Fitting a minibinder to a DUF4180 protein

How can a small protein cover a surface where oily side chains lie among charged ones? Burying nonpolar groups is usually favorable, but taking water away from a charge is costly unless a partner replaces it. This is the problem posed by a mostly helical site on a DUF4180 domain-containing protein from Bacteroidota.

Target sequence: MQIKAHKVQNKEIAEIVSDEIILKTKDDALDLMGSLYYQGFEKIILHEKDISPSFFDLKSGFAGEVLQKFSNYRMQLAIVGDFEKYTSKALRDFIYECNKGKLVNFVSSVSFAID

Starting 83-residue minibinder: MERALKTILSVAEEDGNEEMAEAAKEALEILKEAEEREESAEKIYRKLSDFVRENASKIGGVNGSLVYLFQFLLDMAFERERQ

A model of the two together, with the target as the first chain:
Amino acid sequence: MQIKAHKVQNKEIAEIVSDEIILKTKDDALDLMGSLYYQGFEKIILHEKDISPSFFDLKSGFAGEVLQKFSNYRMQLAIVGDFEKYTSKALRDFIYECNKGKLVNFVSSVSFAID
Amino acid sequence: MERALKTILSVAEEDGNEEMAEAAKEALEILKEAEEREESAEKIYRKLSDFVRENASKIGGVNGSLVYLFQFLLDMAFERERQ
Repeated sequence: MQIKAHKVQNKEIAEIVSDEIILKTKDDALDLMGSLYYQGFEKIILHEKDISPSFFDLKSGFAGEVLQKFSNYRMQLAIVGDFEKYTSKALRDFIYECNKGKLVNFVSSVSFAID
Repeated sequence: MERALKTILSVAEEDGNEEMAEAAKEALEILKEAEEREESAEKIYRKLSDFVRENASKIGGVNGSLVYLFQFLLDMAFERERQ
């Protein structure tokens, strides 16, 4: 795992670059957020491929557990990936609701995640 | 707030979780009544958060994880309404 730092208008953003799934449990989220929060980052960019598929199965509860931590730390999250492939109405509604705000966003590219 | 609660209802219905669906419907009624009384966004958020906590056993999945999803959506909706 490597961290690619982006600095945009005084905002410190951490893009996580990995060849492996790095978010498998809520403890992984706590460790990641705690470390990056301590380092002064206020937004994290994760790539969809690096997140356990159970995140995108809302009934698993994993998304709720992880995102509650981002909310508690006031840490912004952008997930970069291809979300048009998902057909679940509940997941699409969830993504739509998240994208209305700035705490958690699902976007198609890193450049949208930085913006 | 209303759309966040409807999203929760959609999750419950897709999962076949009748207790979570009923909780979402009760939360929608709480929201409707509070809006008719013109209660503040903060007061509505507190009422709904208290409702989720008080009904956690009814809402929760295998290990209670769905309670976090419910509360997360309330937090997101409240943050948007504060603007």

The binder begins with helices 1 and 4 against the target. Its Thr7, Leu69, Phe72 and Leu73 gather around target Phe94, while Arg3 and Arg80 form salt bridges with target Glu97.

All structures and outcomes here come from computation, with no affinity measured. Each mutant is built on and compared with the best design so far, the incumbent, and its replacements carry forward only if it takes over.

What happens on changing leucine 66 to lysine in helix 4?

Result: Predicted binding is reduced. Lys66 keeps leucine's contact with target Lys59 and adds a hydrogen bond to its backbone, but bringing two positive side chains together may cost more than that bond returns.

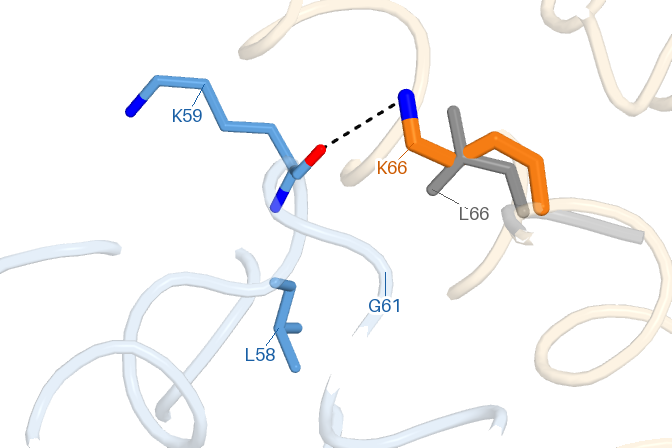
Leucine 66 (gray) to lysine (orange), with target Leu58, Lys59 and Gly61 in blue. In every panel, a dashed line is a polar contact in that particular model; some don't hold up in repeat predictions, and the text doesn't count them.

How about threonine 7 to lysine with aspartate 15 to glutamine, both in helix 1?

Result: The mutant scores far below the incumbent. Thr7 lay against target Asp93 and Phe94, and Asp15 against target Lys59. The mutant cannot be placed reliably, so neither replacement can be singled out.

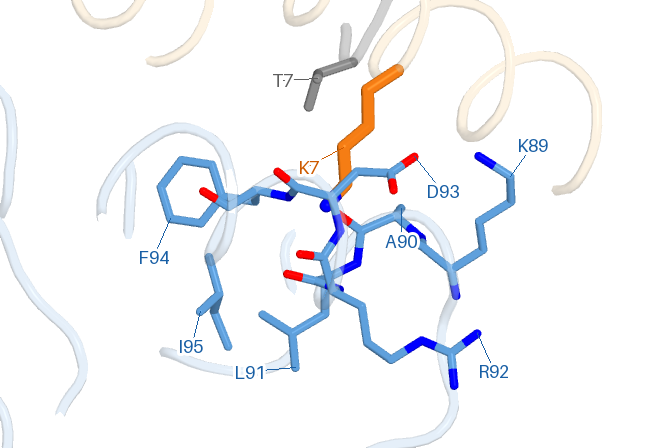
Threonine 7 to lysine, laid onto the earlier pose near target Ala90, Asp93 and Phe94.

What does aspartate 15 to alanine do?

Result: Predicted binding is improved, and this mutant becomes the incumbent. Both side chains touch target Lys59, but aspartate showed no salt bridge to it. Alanine may spare the cost of dehydrating a carboxylate while also favoring the helix.

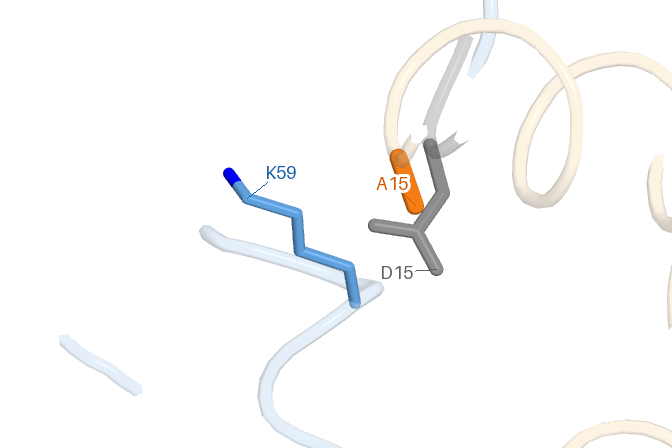
Aspartate 15 to alanine beside target Lys59.

Does changing glutamate 79 to leucine in helix 4 matter?

Result: It is predicted to be neutral. Glu79 has no lasting target contact, and leucine only grazes target Leu103, probably burying too little surface to count.

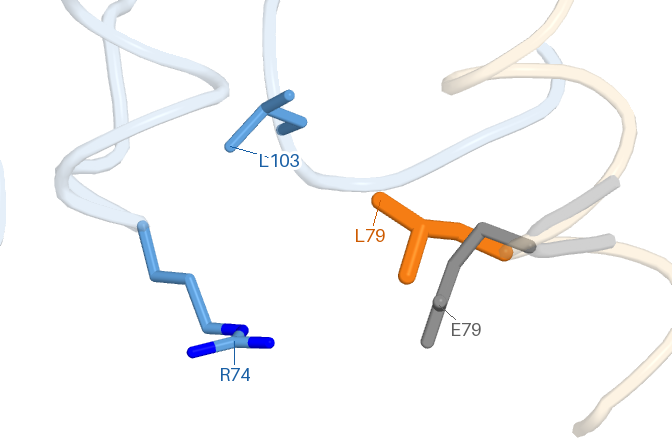
Glutamate 79 to leucine, with target Arg74 and Leu103.

What comes of arginine 3 to glutamine plus leucine 69 to glycine?

Result: The pair is inferior by the score. In helix 1, Gln3 meets target Glu97 and removes a positive charge near target Lys100. In helix 4, Gly69 loses leucine's contact with target Phe94 and scarcely reaches target Gly64. A cavity is a plausible cause, though the replacements are not tested separately.

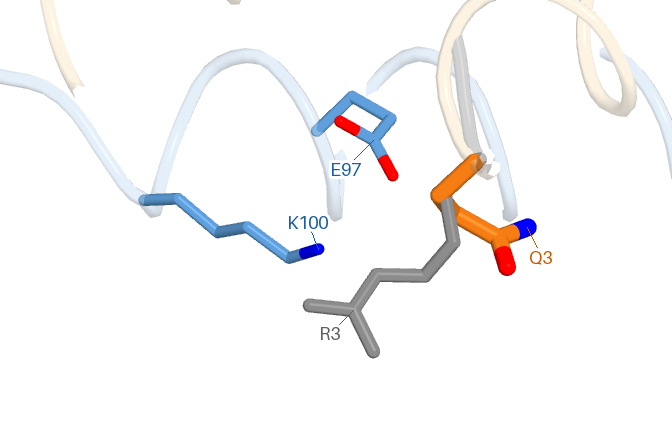
Arginine 3 to glutamine, with target Glu97 and Lys100.

How does helix 4 take phenylalanine 72 to tyrosine with aspartate 75 to serine?

Result: Predicted binding is sharply reduced. Phe72 nestles among target Leu67, Ser71, Phe94, Cys98 and Val104, whereas Tyr72 reaches only target Leu67 and Leu103. Ser75 gives up faint contacts with target Gln68 and Ser71. The largely nonpolar pocket may resist a hydroxyl, although serine could contribute.

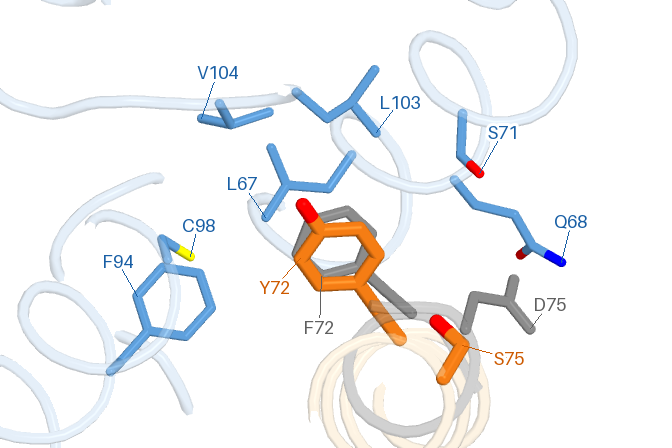
Phenylalanine 72 to tyrosine and aspartate 75 to serine, with target Leu67, Gln68, Ser71 and Phe94.

And valine 11 to tyrosine with glutamate 14 to threonine, in helix 1?

Result: Together they are predicted to be strongly deleterious. Val11 rested on target Leu58 and Ala90, while Glu14 hydrogen-bonded to target Ser88 and the backbone of Lys89 and Ala90. Tyrosine may be too bulky or threonine too short, but no dependable arrangement emerges to check either idea.

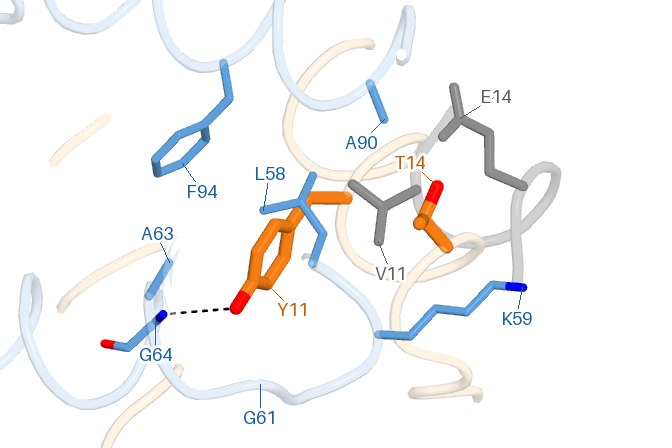
Valine 11 to tyrosine and glutamate 14 to threonine, with target Leu58, Lys59 and Ala90.

What follows from alanine 15 to asparagine and methionine 76 to phenylalanine?

Result: This mutant is far inferior by the score. Ala15 touched target Lys59, and Met76 in helix 4 lay along target Glu97 and Cys98. A rigid ring might not fit where methionine bends, but the mutant's placement is uncertain and asparagine may share responsibility.

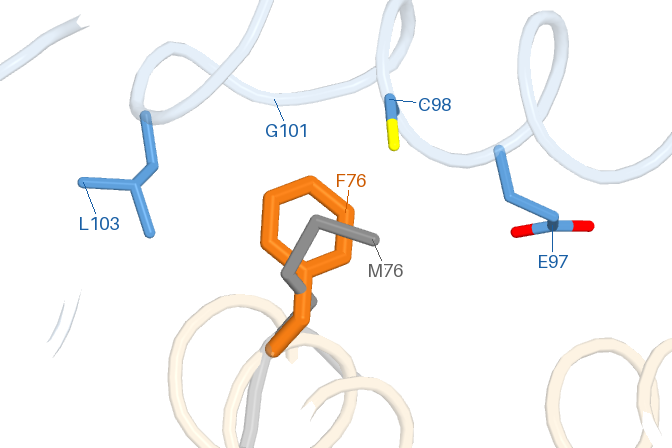
Methionine 76 to phenylalanine, with target Glu97, Cys98 and Leu103.

What about arginine 80 to isoleucine, near the end of helix 4?

Result: Predicted binding is essentially unchanged. Arginine's salt bridge and backbone hydrogen bond to target Glu97 disappear, and isoleucine settles against target Lys100 and Gly101. Relief of repulsion from that lysine may offset the loss.

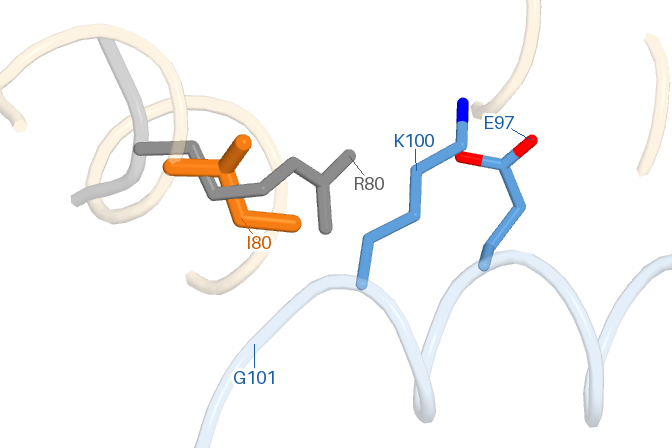
Arginine 80 to isoleucine, with target Glu97, Lys100 and Gly101.

How do leucine 73 to isoleucine and aspartate 75 to glutamate fare in the same helix?

Result: They score about level with the incumbent. Ile73 preserves the contact with target Phe94, and the longer Glu75 turns glancing contacts with target Gln68 and Ser71 into hydrogen bonds. Such bonds may do little more than replace those made with water.

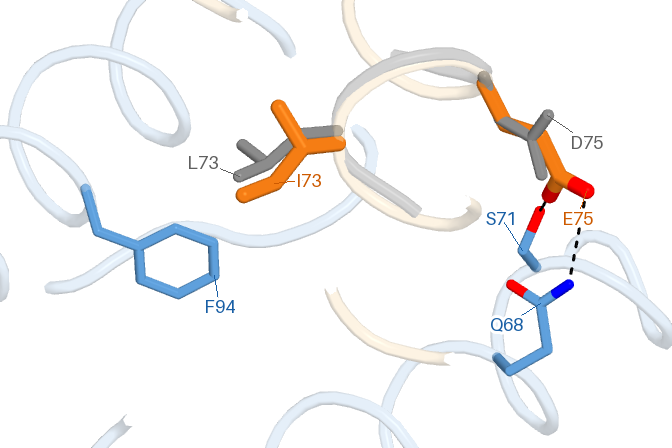
Leucine 73 to isoleucine and aspartate 75 to glutamate, with target Gln68, Ser71 and Phe94.

What is the effect of threonine 7 to phenylalanine?

Result: It is predicted to weaken binding greatly. Threonine fitted against target Asp93 and Phe94, but with the ring the binder has no well-defined position. The space is probably too tight for it.

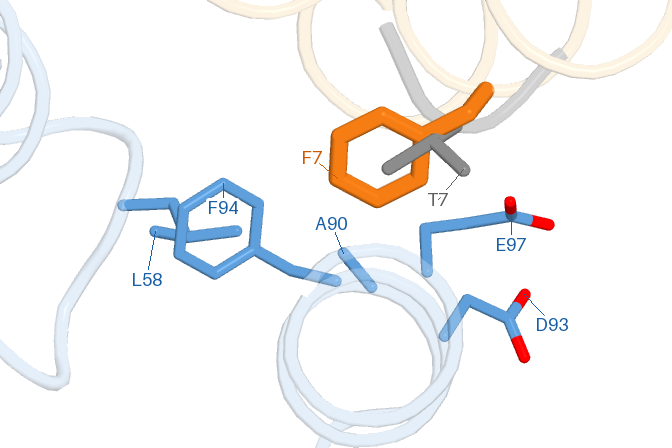
Threonine 7 to phenylalanine, with target Leu58, Asp93 and Phe94.

Where does glutamate 14 to arginine with leucine 73 to glutamate lead?

Result: The score falls far below the incumbent's, and the modelled complex is unreliable. Arginine cannot accept hydrogen bonds as Glu14 does around target Ser88, and Glu73 would put a charge where leucine covered target Phe94. Either could account for the drop.

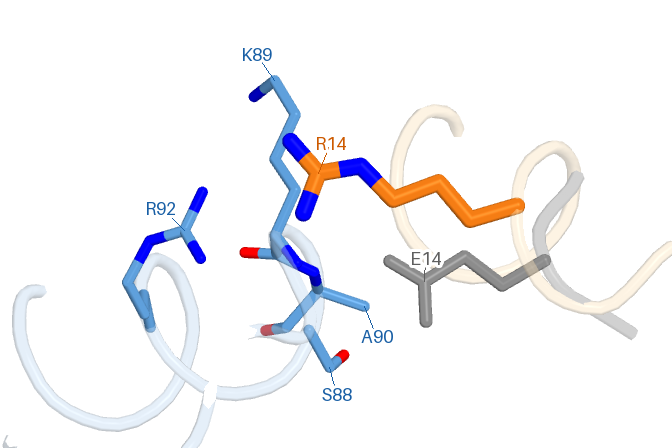
Glutamate 14 to arginine, laid onto the earlier pose near target Ser88, Lys89 and Ala90.

What if the only replacement is glutamate 14 to tyrosine?

Result: It is predicted to be deleterious. Tyr14 hydrogen-bonds to target Asp57 and leans on target Lys59 and Ala90, abandoning the bonds to Ser88 and the adjoining backbone. A target helix begins there, and its exposed backbone amides likely prefer a carboxylate.

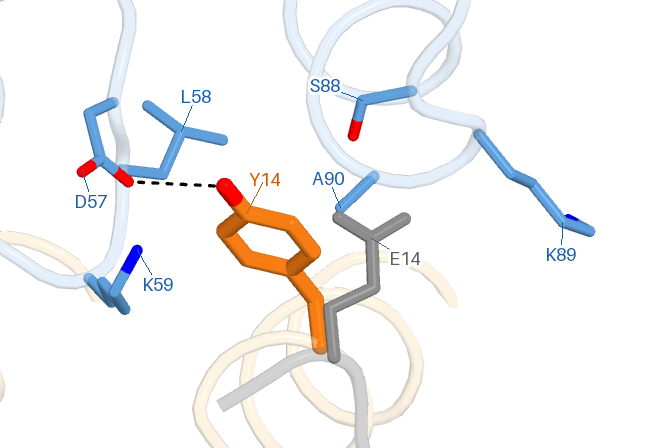
Glutamate 14 to tyrosine, with target Asp57, Lys59, Ser88 and Ala90.

How does alanine 4 to arginine, early in helix 1, compare?

Result: It scores below the incumbent. Alanine only brushes target Glu97, whereas Arg4 forms a salt bridge with it and a hydrogen bond to its backbone. Binder Arg80 loses those same interactions, suggesting that the arginines compete for one partner.

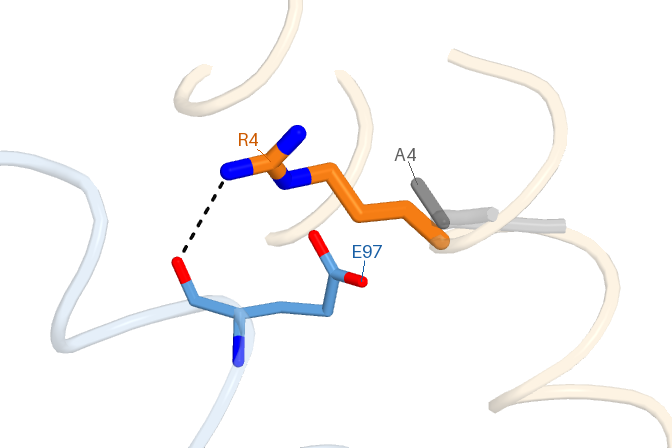
Alanine 4 to arginine beside target Glu97.

What about alanine 4 to methionine with threonine 7 to isoleucine?

Result: Predicted binding is greatly improved, and both replacements join Ala15 in a new incumbent. Met4 lies against target Glu97 without displacing binder Arg80. Ile7 keeps the contacts with target Asp93 and Phe94 and also reaches Glu97. Branched like threonine but nonpolar, it may fill the space without phenylalanine's bulk, though the credit belongs to the pair.

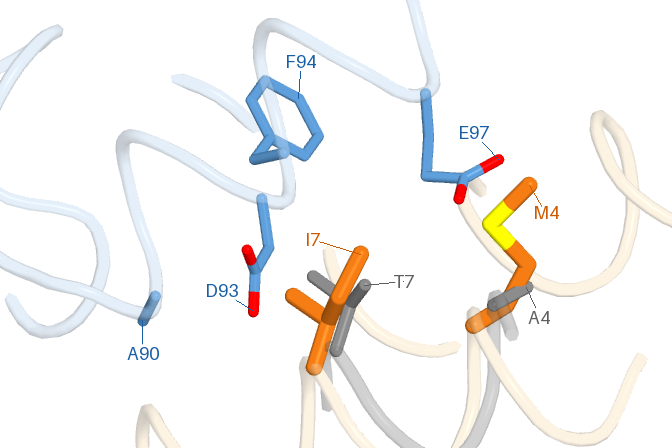
Alanine 4 to methionine and threonine 7 to isoleucine, with target Asp93, Phe94 and Glu97.

What happens with glycine 61 to glutamate, in a binder loop, plus arginine 80 to isoleucine?

Result: The combination is predicted to be neutral. Binder position 61 has no persistent target contact either way. Ile80 stays against target Lys100 but forfeits the bonds to target Glu97, perhaps again trading attraction for less repulsion.

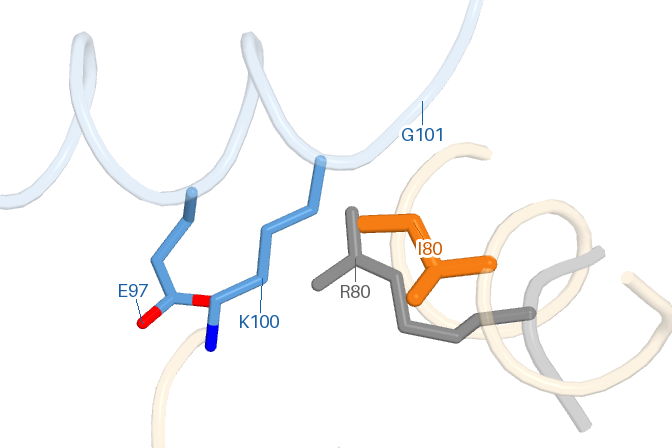
Arginine 80 to isoleucine near target Glu97, Lys100 and Gly101.

Does alanine 56 to proline in helix 3 make a difference?

Result: Predicted binding is about the same. Neither residue engages the target steadily. Proline often disrupts helices, but no penalty is apparent here.

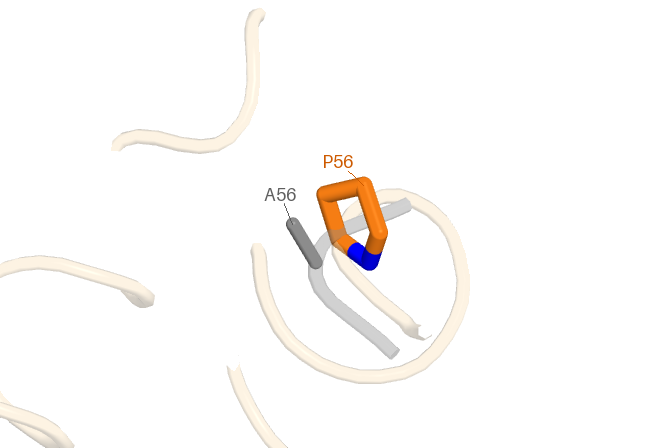
Alanine 56 to proline, with no target residue close enough to draw.

How does arginine 80 to isoleucine fare alone, now that Met4 and Ile7 are present?

Result: It is predicted to weaken binding. Ile80 loses the bonds to target Glu97 and only skims that residue and Lys100. Binder Met76 also parts from target Glu97, and binder Leu69 from target Phe94. Arginine's value seems to depend on the surrounding sequence, though the contacts do not clearly explain why the mutant that also carries Glu61 holds level.

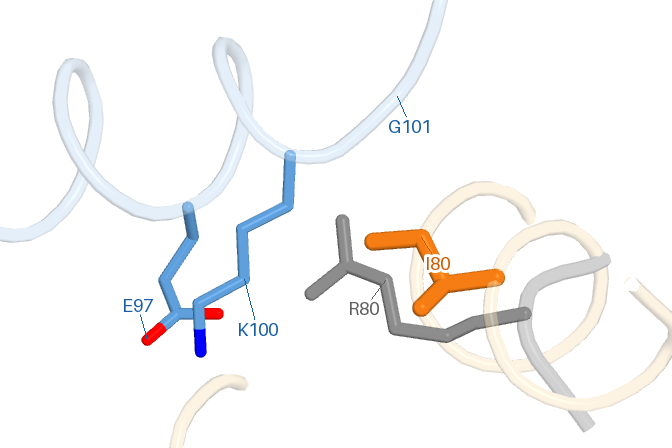
Arginine 80 to isoleucine, shown with target Glu97, Lys100 and Gly101.

The best design overall carries alanine 4 to methionine, threonine 7 to isoleucine and aspartate 15 to alanine. It scores far above the start, and its interface is predicted with confidence.

Final sequence: MERMLKIILSVAEEAGNEEMAEAAKEALEILKEAEEREESAEKIYRKLSDFVRENASKIGGVNGSLVYLFQFLLDMAFERERQ

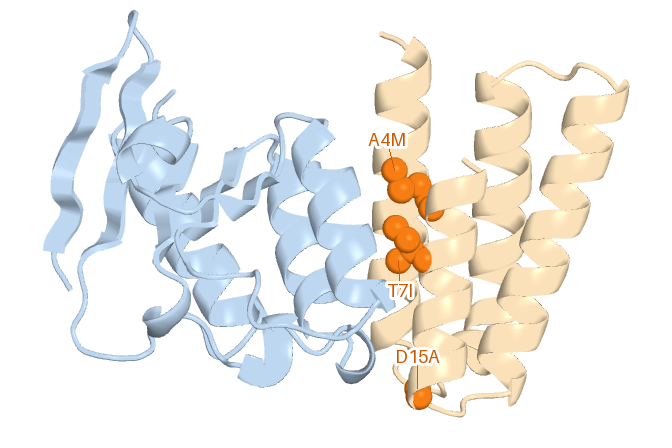
The final complex, with the target pale blue, the binder pale orange and the changed side chains as orange spheres.

For this target, the predictions favor a nonpolar center, with binder Ile7, Leu69, Phe72 and Leu73 around target Phe94, flanked by a compact Val11 and a flexible Met76. They favor methionine at binder position 4 together with isoleucine at 7, and a small, uncharged residue at 15. At the edges, they favor a carboxylate at 14 for target Ser88 and the neighboring backbone and, in the final sequence, arginine at 80 for target Glu97.

They disfavor phenylalanine at binder position 7, tyrosine at 14, lysine at 66 and a competing arginine at 4. Paired replacements also caution, less directly, against bulky rings at 11 or 76 and against hollowing out the center or making it polar. Added hydrogen bonds alone are no assurance of better predicted binding.